The starting design was a 64-residue minibinder with two helices, and it had no reliably predicted position on its target, a HEAT repeat protein from Eikenella.

Target sequence: MNNNELIEQIKNPQTPLRDKIPMILDLAEQRNREIYPLILAALNSAEYAKVRGTLIYALANYPAKPLFEKAIGWLIDGNFEMAHEAAGILDKIEKIEGVRAEKAYAALTAALNNPANETWRVELLGEVLGMFE

Starting binder sequence: MSETERLRNRRRELLQSLEHSAERVEGEFAYKVSNGTMTEEDAEAIARYFEEIAEAKEDLRELL

Computed backbone of the complex, before any changes:
């Protein structure tokens, strides 16, 4: 099946989710440009609600810096899989602009003080904050 | 190695990380029990944590 046929299968509501996931992963591994915006849209859809961590795993094939703010959000608010995939994306970013870095640092610091955080989230937030030093 | 197989390996790594986190919390819980410093708030927080861990483990196992 060629990439155009894979894209058509992924867009088809009748294609089962279990069949879409391997197609998405294959296209993302190739850095396919058409699947990228579809993955971003899927992260907000009910259809993919239980596999958002897998979608972020697929996005890790693409340049990390454009995903910076989204990954901060997934780290703070995502489930276990989402947060860990987001941290992996953040780990790839060597330098970020001062304004973007300052906003992220403030958001992460505020999130770290949330008393409802899971223990694993506190640890992960601390690791990511260490990258800003 | 196929991309599906790489994802399964990644999920196993995440499951191991989750188990290590649970072991650390279990150790803190045991320490507070042995020292008599366990509060009702501690017990409620630990119960919530293990419920969240159990759910995450089940979700990861279903994807493997």
């Amino acid at each position: 099946m060629n990439n155009n046929e894979l894209i058509e299968q992924i867009k088809n509501p009748q294609t089962p989710l279990r069949d879409k996931i391997p197609m998405i992963l294959d296209l993302a591994e190739q850095r396919n440009r058409e699947i990228y915006p579809l993955i971003l849209a899927a992260l907000n859809s009910a259809e993919y609600a239980k596999v958002r961590g897998t979608l972020i795993y697929a996005l890790a094939n693409y340049p990390a810096k454009p995903l910076f703010e989204k990954a901060i959000g997934w780290l703070i608010d995502g489930n276990f899989e989402m947060a860990h995939e987001a941290a992996g994306i953040l780990d790839k970013i060597e330098k970020i602009e001062g304004v973007r870095a300052e906003k992220a640092y403030a958001a992460l610091t505020a999130a770290l003080n949330n008393p409802a955080n899971e223990t694993w989230r506190v640890e992960l937030l601390g690791e990511v904050l260490g990258m800003f030093e | 190695m196929s991309e599906t197989e790489r994802l399964r390996n990644r999920r196993r790594e995440l499951l191991q990380s989750l188990e290590h986190s649970a072991e650390r919390v279990e150790g803190e819980f045991a320490y507070k029990v042995s020292n008599g410093t366990m509060t009702e708030e501690d017990a409620e927080a630990i119960a919530r944590y293990f419920e969240e861990i159990a759910e995450a483990k089940e979700d990861l196992r279903e994807l493997l």

Nothing here was measured: the structures were computed, and every statement about binding was inferred from them. Each variant was made from the best design so far, called the template, and compared with it. Swaps always refer to binder residues.

## Variant 1

E28I + R61I left predicted binding essentially unchanged. A charged residue on each helix became isoleucine, but neither new side chain kept a consistent contact with the target. The starting design remained the template.

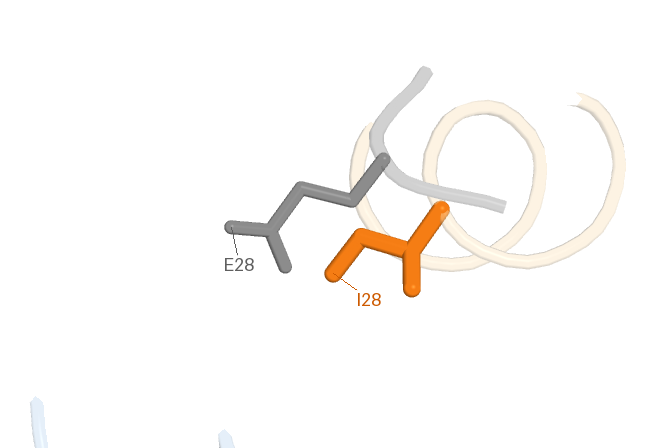
E28I, with no target residue near enough to draw; close-ups show old side chains in gray, new ones in orange and target residues in blue. Dashes in these pictures mark polar contacts in a single prediction; the discussion ignores those that don't recur across predictions.

## Variant 2

T4D + S17A + L18E reduced predicted binding. The first helix gained two acidic groups and lost a leucine, and with the binder's placement still uncertain, no contact could explain the decline.

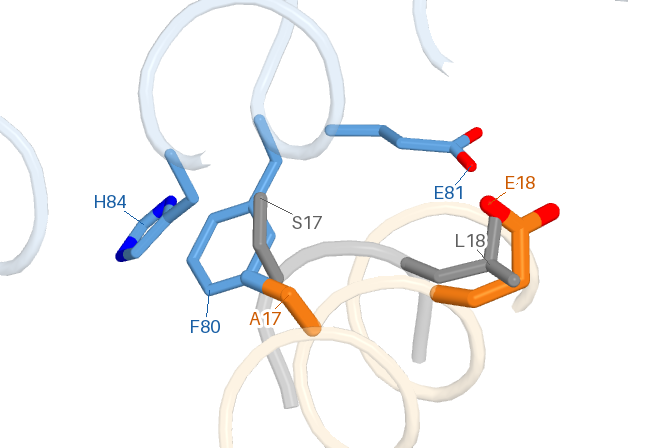
L18E + S17A near target F80, E81 and H84, with the old binder overlaid on the new pose.

## Variant 3

Predicted binding fell with E3Y + R10E + L14Y. Two aromatic rings and a charge reversal on the first helix gave the binder no definite seat.

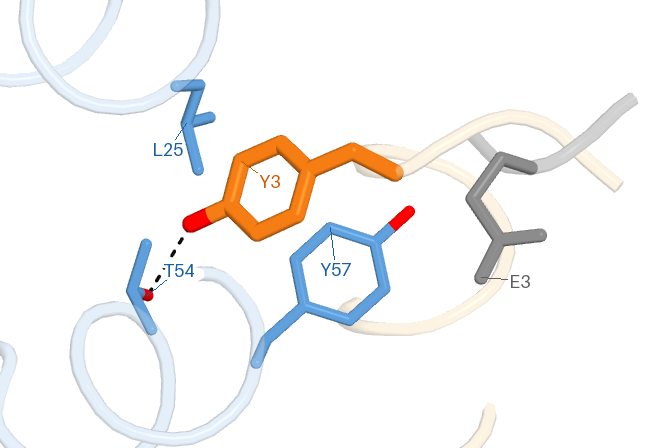
E3Y near target L25, T54 and Y57, with the old binder overlaid on the new pose.

## Variant 4

E3D + R11M + R24H also reduced predicted binding. The swaps shortened an acid and removed two arginines, but the complex remained too uncertain to interpret.

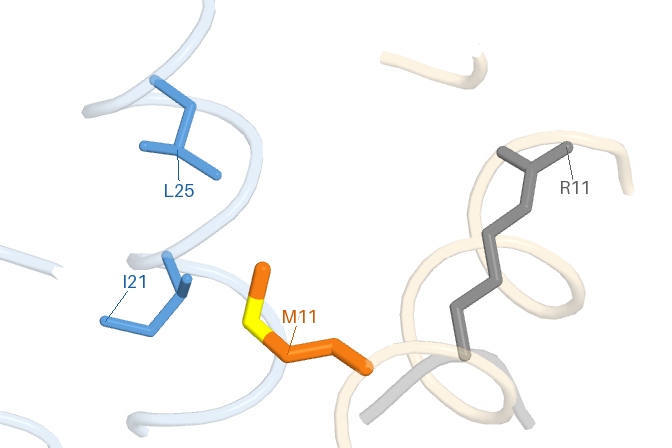
R11M near target I21 and L25, with the old binder overlaid on the new pose.

## Variant 5

E52Q made no appreciable difference to predicted binding. Exchanging this second-helix acid for a neutral amide of similar size did not settle the binder.

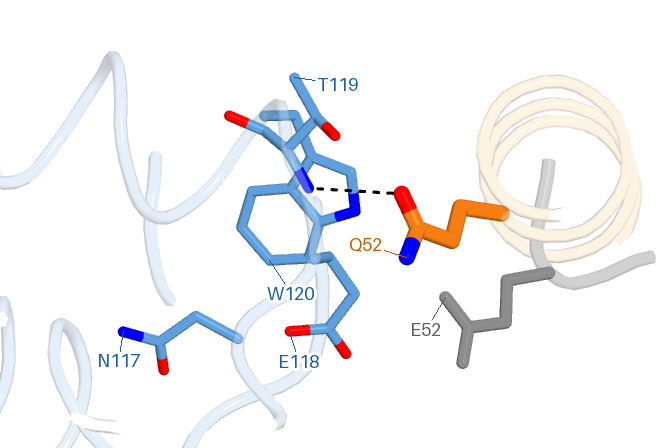
E52Q with target N117, E118, T119 and W120.

## Variant 6

With E3Y + R11L + R24Y, predicted binding was reduced. Trading charges for large, more hydrophobic side chains again left the binding mode unresolved.

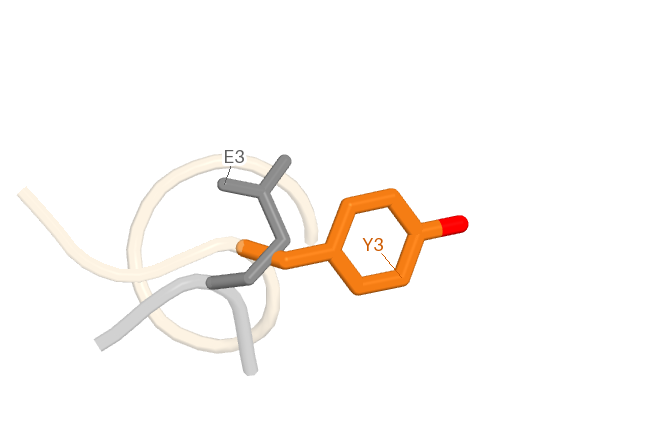
E3Y, with the old binder overlaid on the new pose and no target residue near enough to draw.

## Variant 7

E3V + L14K + E52I lowered predicted binding. Two acids became branched hydrophobic residues and a leucine became lysine, with no dependable contacts to show which mattered. The template was still the starting design.

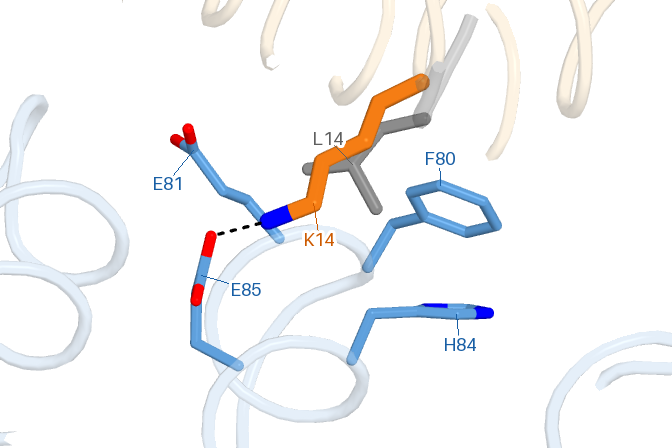
L14K with target F80, E81, H84 and E85.

## Variant 8

E3A + L7A + Y49E greatly improved predicted binding, and the binder now took up a well-defined position. On the first helix, A3 rested against target L25, D26 and E29, and A7 against target L25 and Y57. On the second, E49 lay against target T119 and hydrogen-bonded to its side chain and backbone.

Alanine favors helices and presents only a methyl group, so the smaller residues may have let the first helix approach target L25 closely. Glutamate, in turn, can accept hydrogen bonds from a hydroxyl and a backbone amide. The swaps were not tested separately, and all three entered the new template.

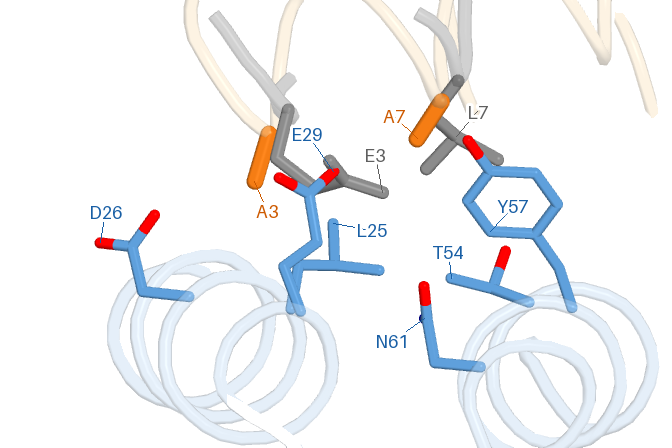
E3A + L7A with target L25, D26, E29, T54, Y57 and N61.

## Variant 9

S21L improved predicted binding further. The serine had only grazed target W120, whereas leucine reached target F80, W120 and E123, though still lightly. Elsewhere, binder A56 met target F80, and binder E62 formed a salt bridge with target K50. The hydrogen bond to the target's T119 backbone passed from binder E49 to E52, which also escaped the nearby like charge of target E118.

Leucine suits both a helix and aromatic neighbors better than serine does. Since its own contacts were light, some of the benefit probably came from a better seating of the whole binder. The swap was kept.

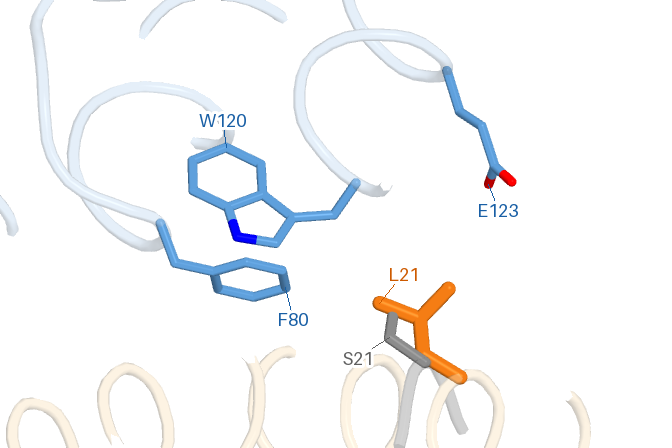
S21L with target F80, W120 and E123.

## Variant 10

A3L + R10Y + R48F sharply reduced predicted binding, and the binder lost its defined position. In the template, R10 lay along target Y57 and formed a salt bridge with target E85, a charge pairing that tyrosine cannot supply. Leucine may also have crowded the site of binder A3, while R48 had only brushed target P115. The first two swaps were therefore the likelier causes.

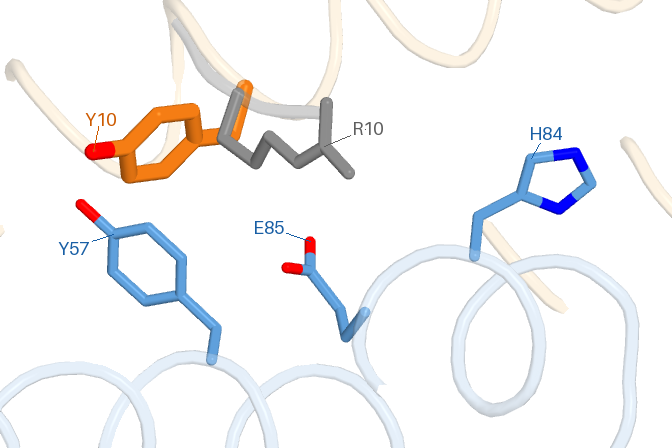
R10Y near target Y57, H84 and E85, with the variant overlaid on the template's pose.

## Variant 11

Predicted binding declined with L18V + E52V + L63Q. Binder V18 still touched target F80, and V52 still touched target E118, but valine could not keep the hydrogen bond to the T119 backbone. Binder L63 had leaned on target K50 and V51; glutamine kept the V51 contact and hydrogen-bonded to target T54 and E81. The salt bridge from binder E62 to target K50 disappeared. The losses apparently outweighed the new polar contacts, and the template stood.

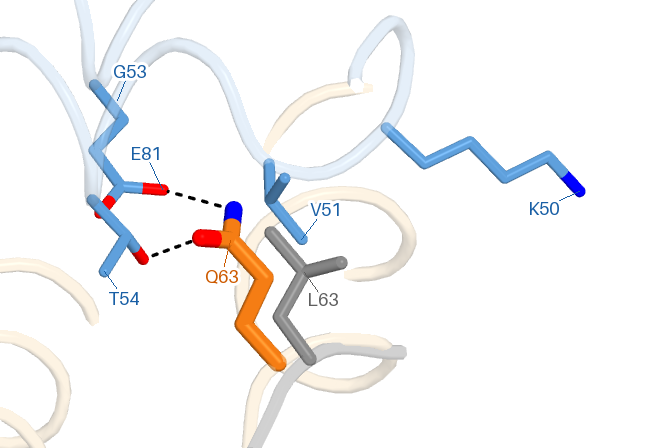
L63Q with target K50, V51, G53, T54 and E81.

## Variant 12

R11Q + R48K improved predicted binding. Binder R11 had formed a salt bridge with target E81, whereas the shorter glutamine hydrogen-bonded to both target T54 and E81. Position 48 stayed peripheral, shifting its faint contact from target P115 to N117, and binder E49 lost its hydrogen bond to target T119.

An amide can both donate and accept hydrogen bonds, which may suit this threonine and glutamate better than a long, charged arginine does. That made R11Q the more plausible contributor, although it was not isolated. Both swaps joined the template.

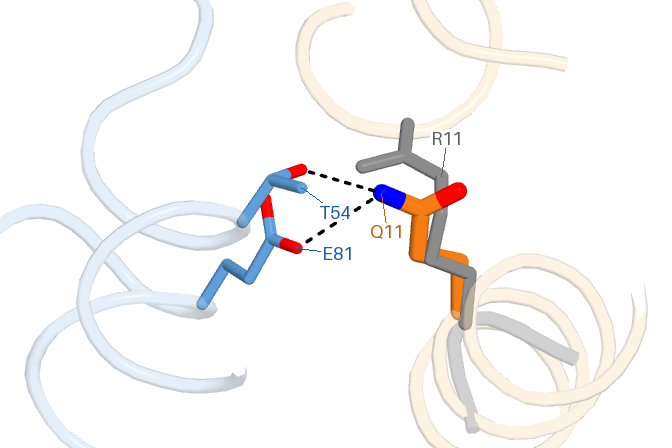
R11Q with target T54 and E81.

## Variant 13

A3F + A7F + E62D caused a large reduction in predicted binding. Both rings touched target L25, but F3 lost the alanine's contact with target D26, and F7 extended to target T54. Hydrogen bonds from binder Q11 to target T54 and from binder E52 to the target's T119 backbone were lost. Position 62 only skimmed target K50, before and after.

The rings probably disturbed a close fit. New contacts, including binder L21 against target W120 and a hydrogen bond from binder D59 to target N79, did not compensate.

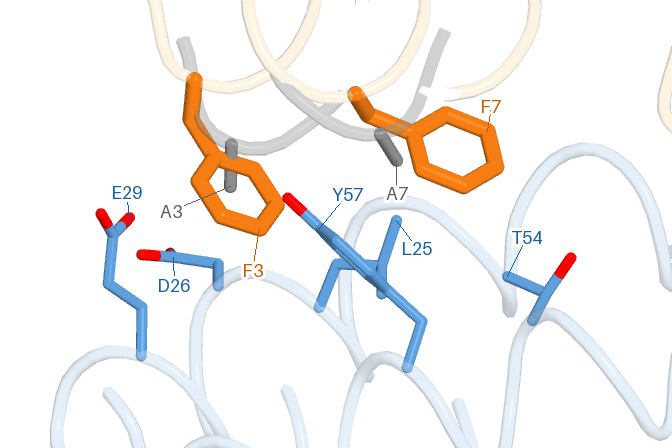
A3F + A7F with target L25, D26, E29, T54 and Y57.

## Variant 14

After A3E + Y31F + E49Y, predicted binding was about the same. Binder E3 still met target L25 but brought its charge close to target E29, which lost its salt bridge with binder R6. Binder Y49 lay against target T119, as the glutamate had, and added contact with target W120 and a hydrogen bond to target E123. Position 31 made no lasting contact in either form.

Gains and losses may have cancelled. Because positions 3 and 49 had regained their original residues, the result also suggested that L7A mattered most in variant 8. The template was retained.

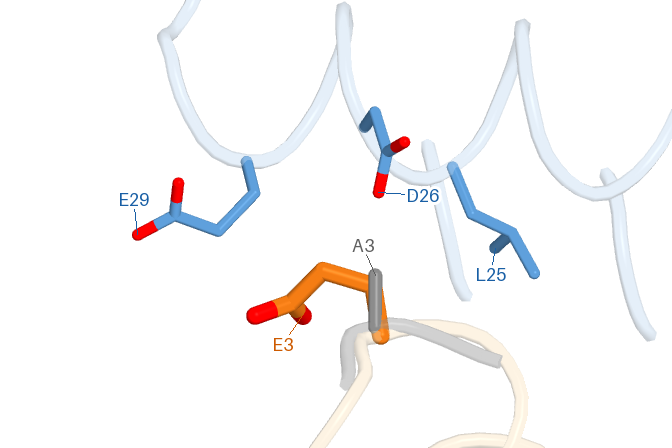
A3E with target L25, D26 and E29.

## Variant 15

Predicted binding dropped steeply with A3H + R10N + R24Y. Histidine kept the alanine's contacts and added hydrogen bonds to target D26 and E29. Binder N10 still touched target Y57, but a hydrogen bond replaced the salt bridge to target E85. Binder R24 had paired with target E123, whereas tyrosine found no regular partner. Removing two arginines from opposite an acidic surface probably cost more than the hydrogen bonds returned.

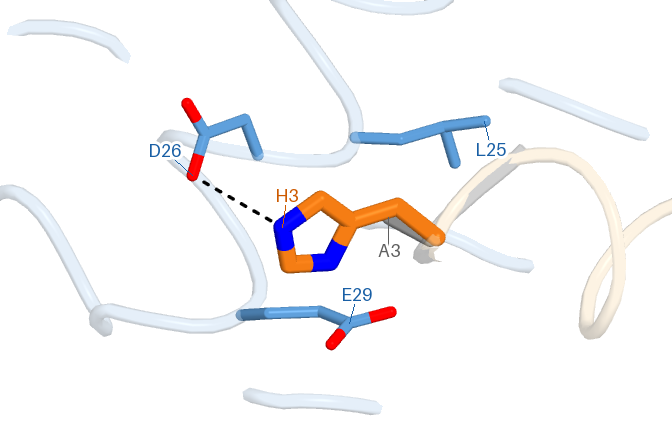
A3H with target L25, D26 and E29.

## Variant 16

A7K + E52K + L60R strongly reduced predicted binding. Binder K7 reached beyond target L25 and Y57 to hydrogen-bond with T54 and form a salt bridge with E81, while binder Q11 lost its bonds to those same residues. The lysine thus seemed to displace an existing interaction.

Binder K52 stayed against target E118 but lost the T119 backbone bond, and R60 only grazed target F80 and E81, where leucine had rested on E81. Positive charge alone was evidently insufficient, even facing acids.

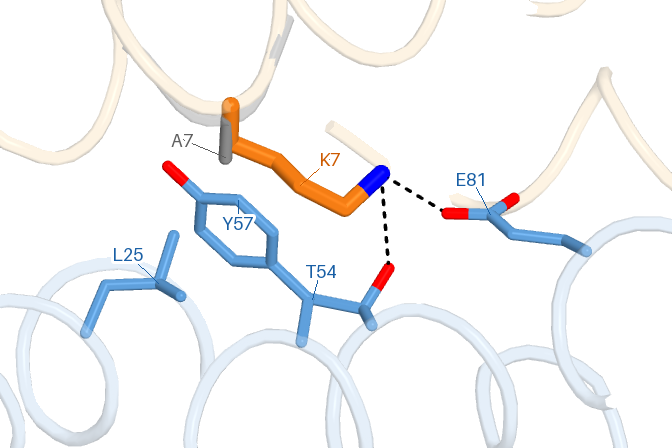
A7K with target L25, T54, Y57 and E81.

## Variant 17

E52D + L60I + L63Q improved predicted binding. Binder D52 stayed against target E118 without the T119 backbone bond, and I60 touched target F80 and E81 only lightly, where leucine had rested on E81. The clearest gain was at position 63: leucine had sat loosely in this template, whereas glutamine nestled against target V51 and hydrogen-bonded to T54, E81 and the K50 backbone.

L63Q had also appeared in variant 11, where predicted binding fell, so any benefit probably depended on the accompanying swaps or on Q11. All three swaps were kept.

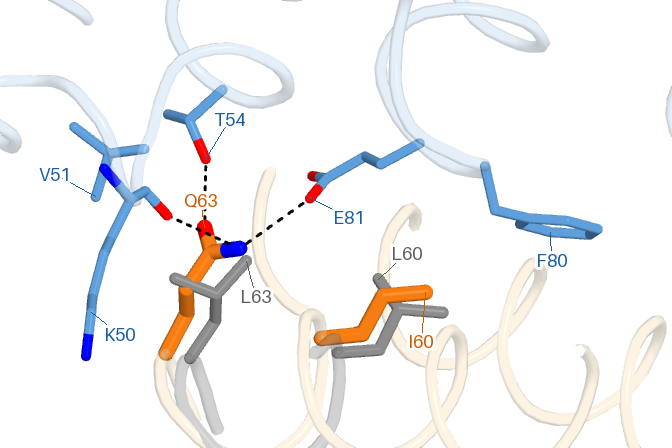
L63Q + L60I with target K50, V51, T54, F80 and E81.

## The final design and its interface

Variant 17 was the best design overall, with predicted binding greatly improved over the start and a confidently modelled interface. It carried E3A + L7A + R11Q + S21L + R48K + Y49E + E52D + L60I + L63Q.

Final binder sequence: MSATERARNRQRELLQSLEHLAERVEGEFAYKVSNGTMTEEDAEAIAKEFEDIAEAKEDIREQL

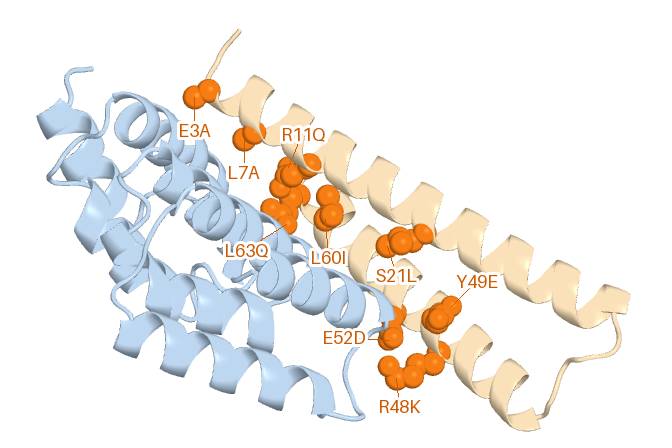
The final complex, with the target in pale blue, the binder in pale orange and side chains that differ from the start as orange spheres.

The predictions favored small side chains opposite target L25, particularly alanine at binder position 7; position 3 appeared more tolerant. They favored nonpolar residues around target F80, supplied by binder L14, L18 and A56, with L21 at the edge near target W120. Glutamines at binder positions 11 and 63 suited the target's T54 and E81, while binder E49 and D52 met target T119 and E118. Salt bridges completed the interface, with binder R6, R10, R24 and E62 paired respectively with target E29, E85, E123 and K50.

The predictions disfavored variants that put a bulky or long residue at position 7 or replaced R10 or R24, although those swaps always came with others. New contacts tended to bring no predicted benefit when they came at the expense of established salt bridges or the hydrogen bonds of binder Q11.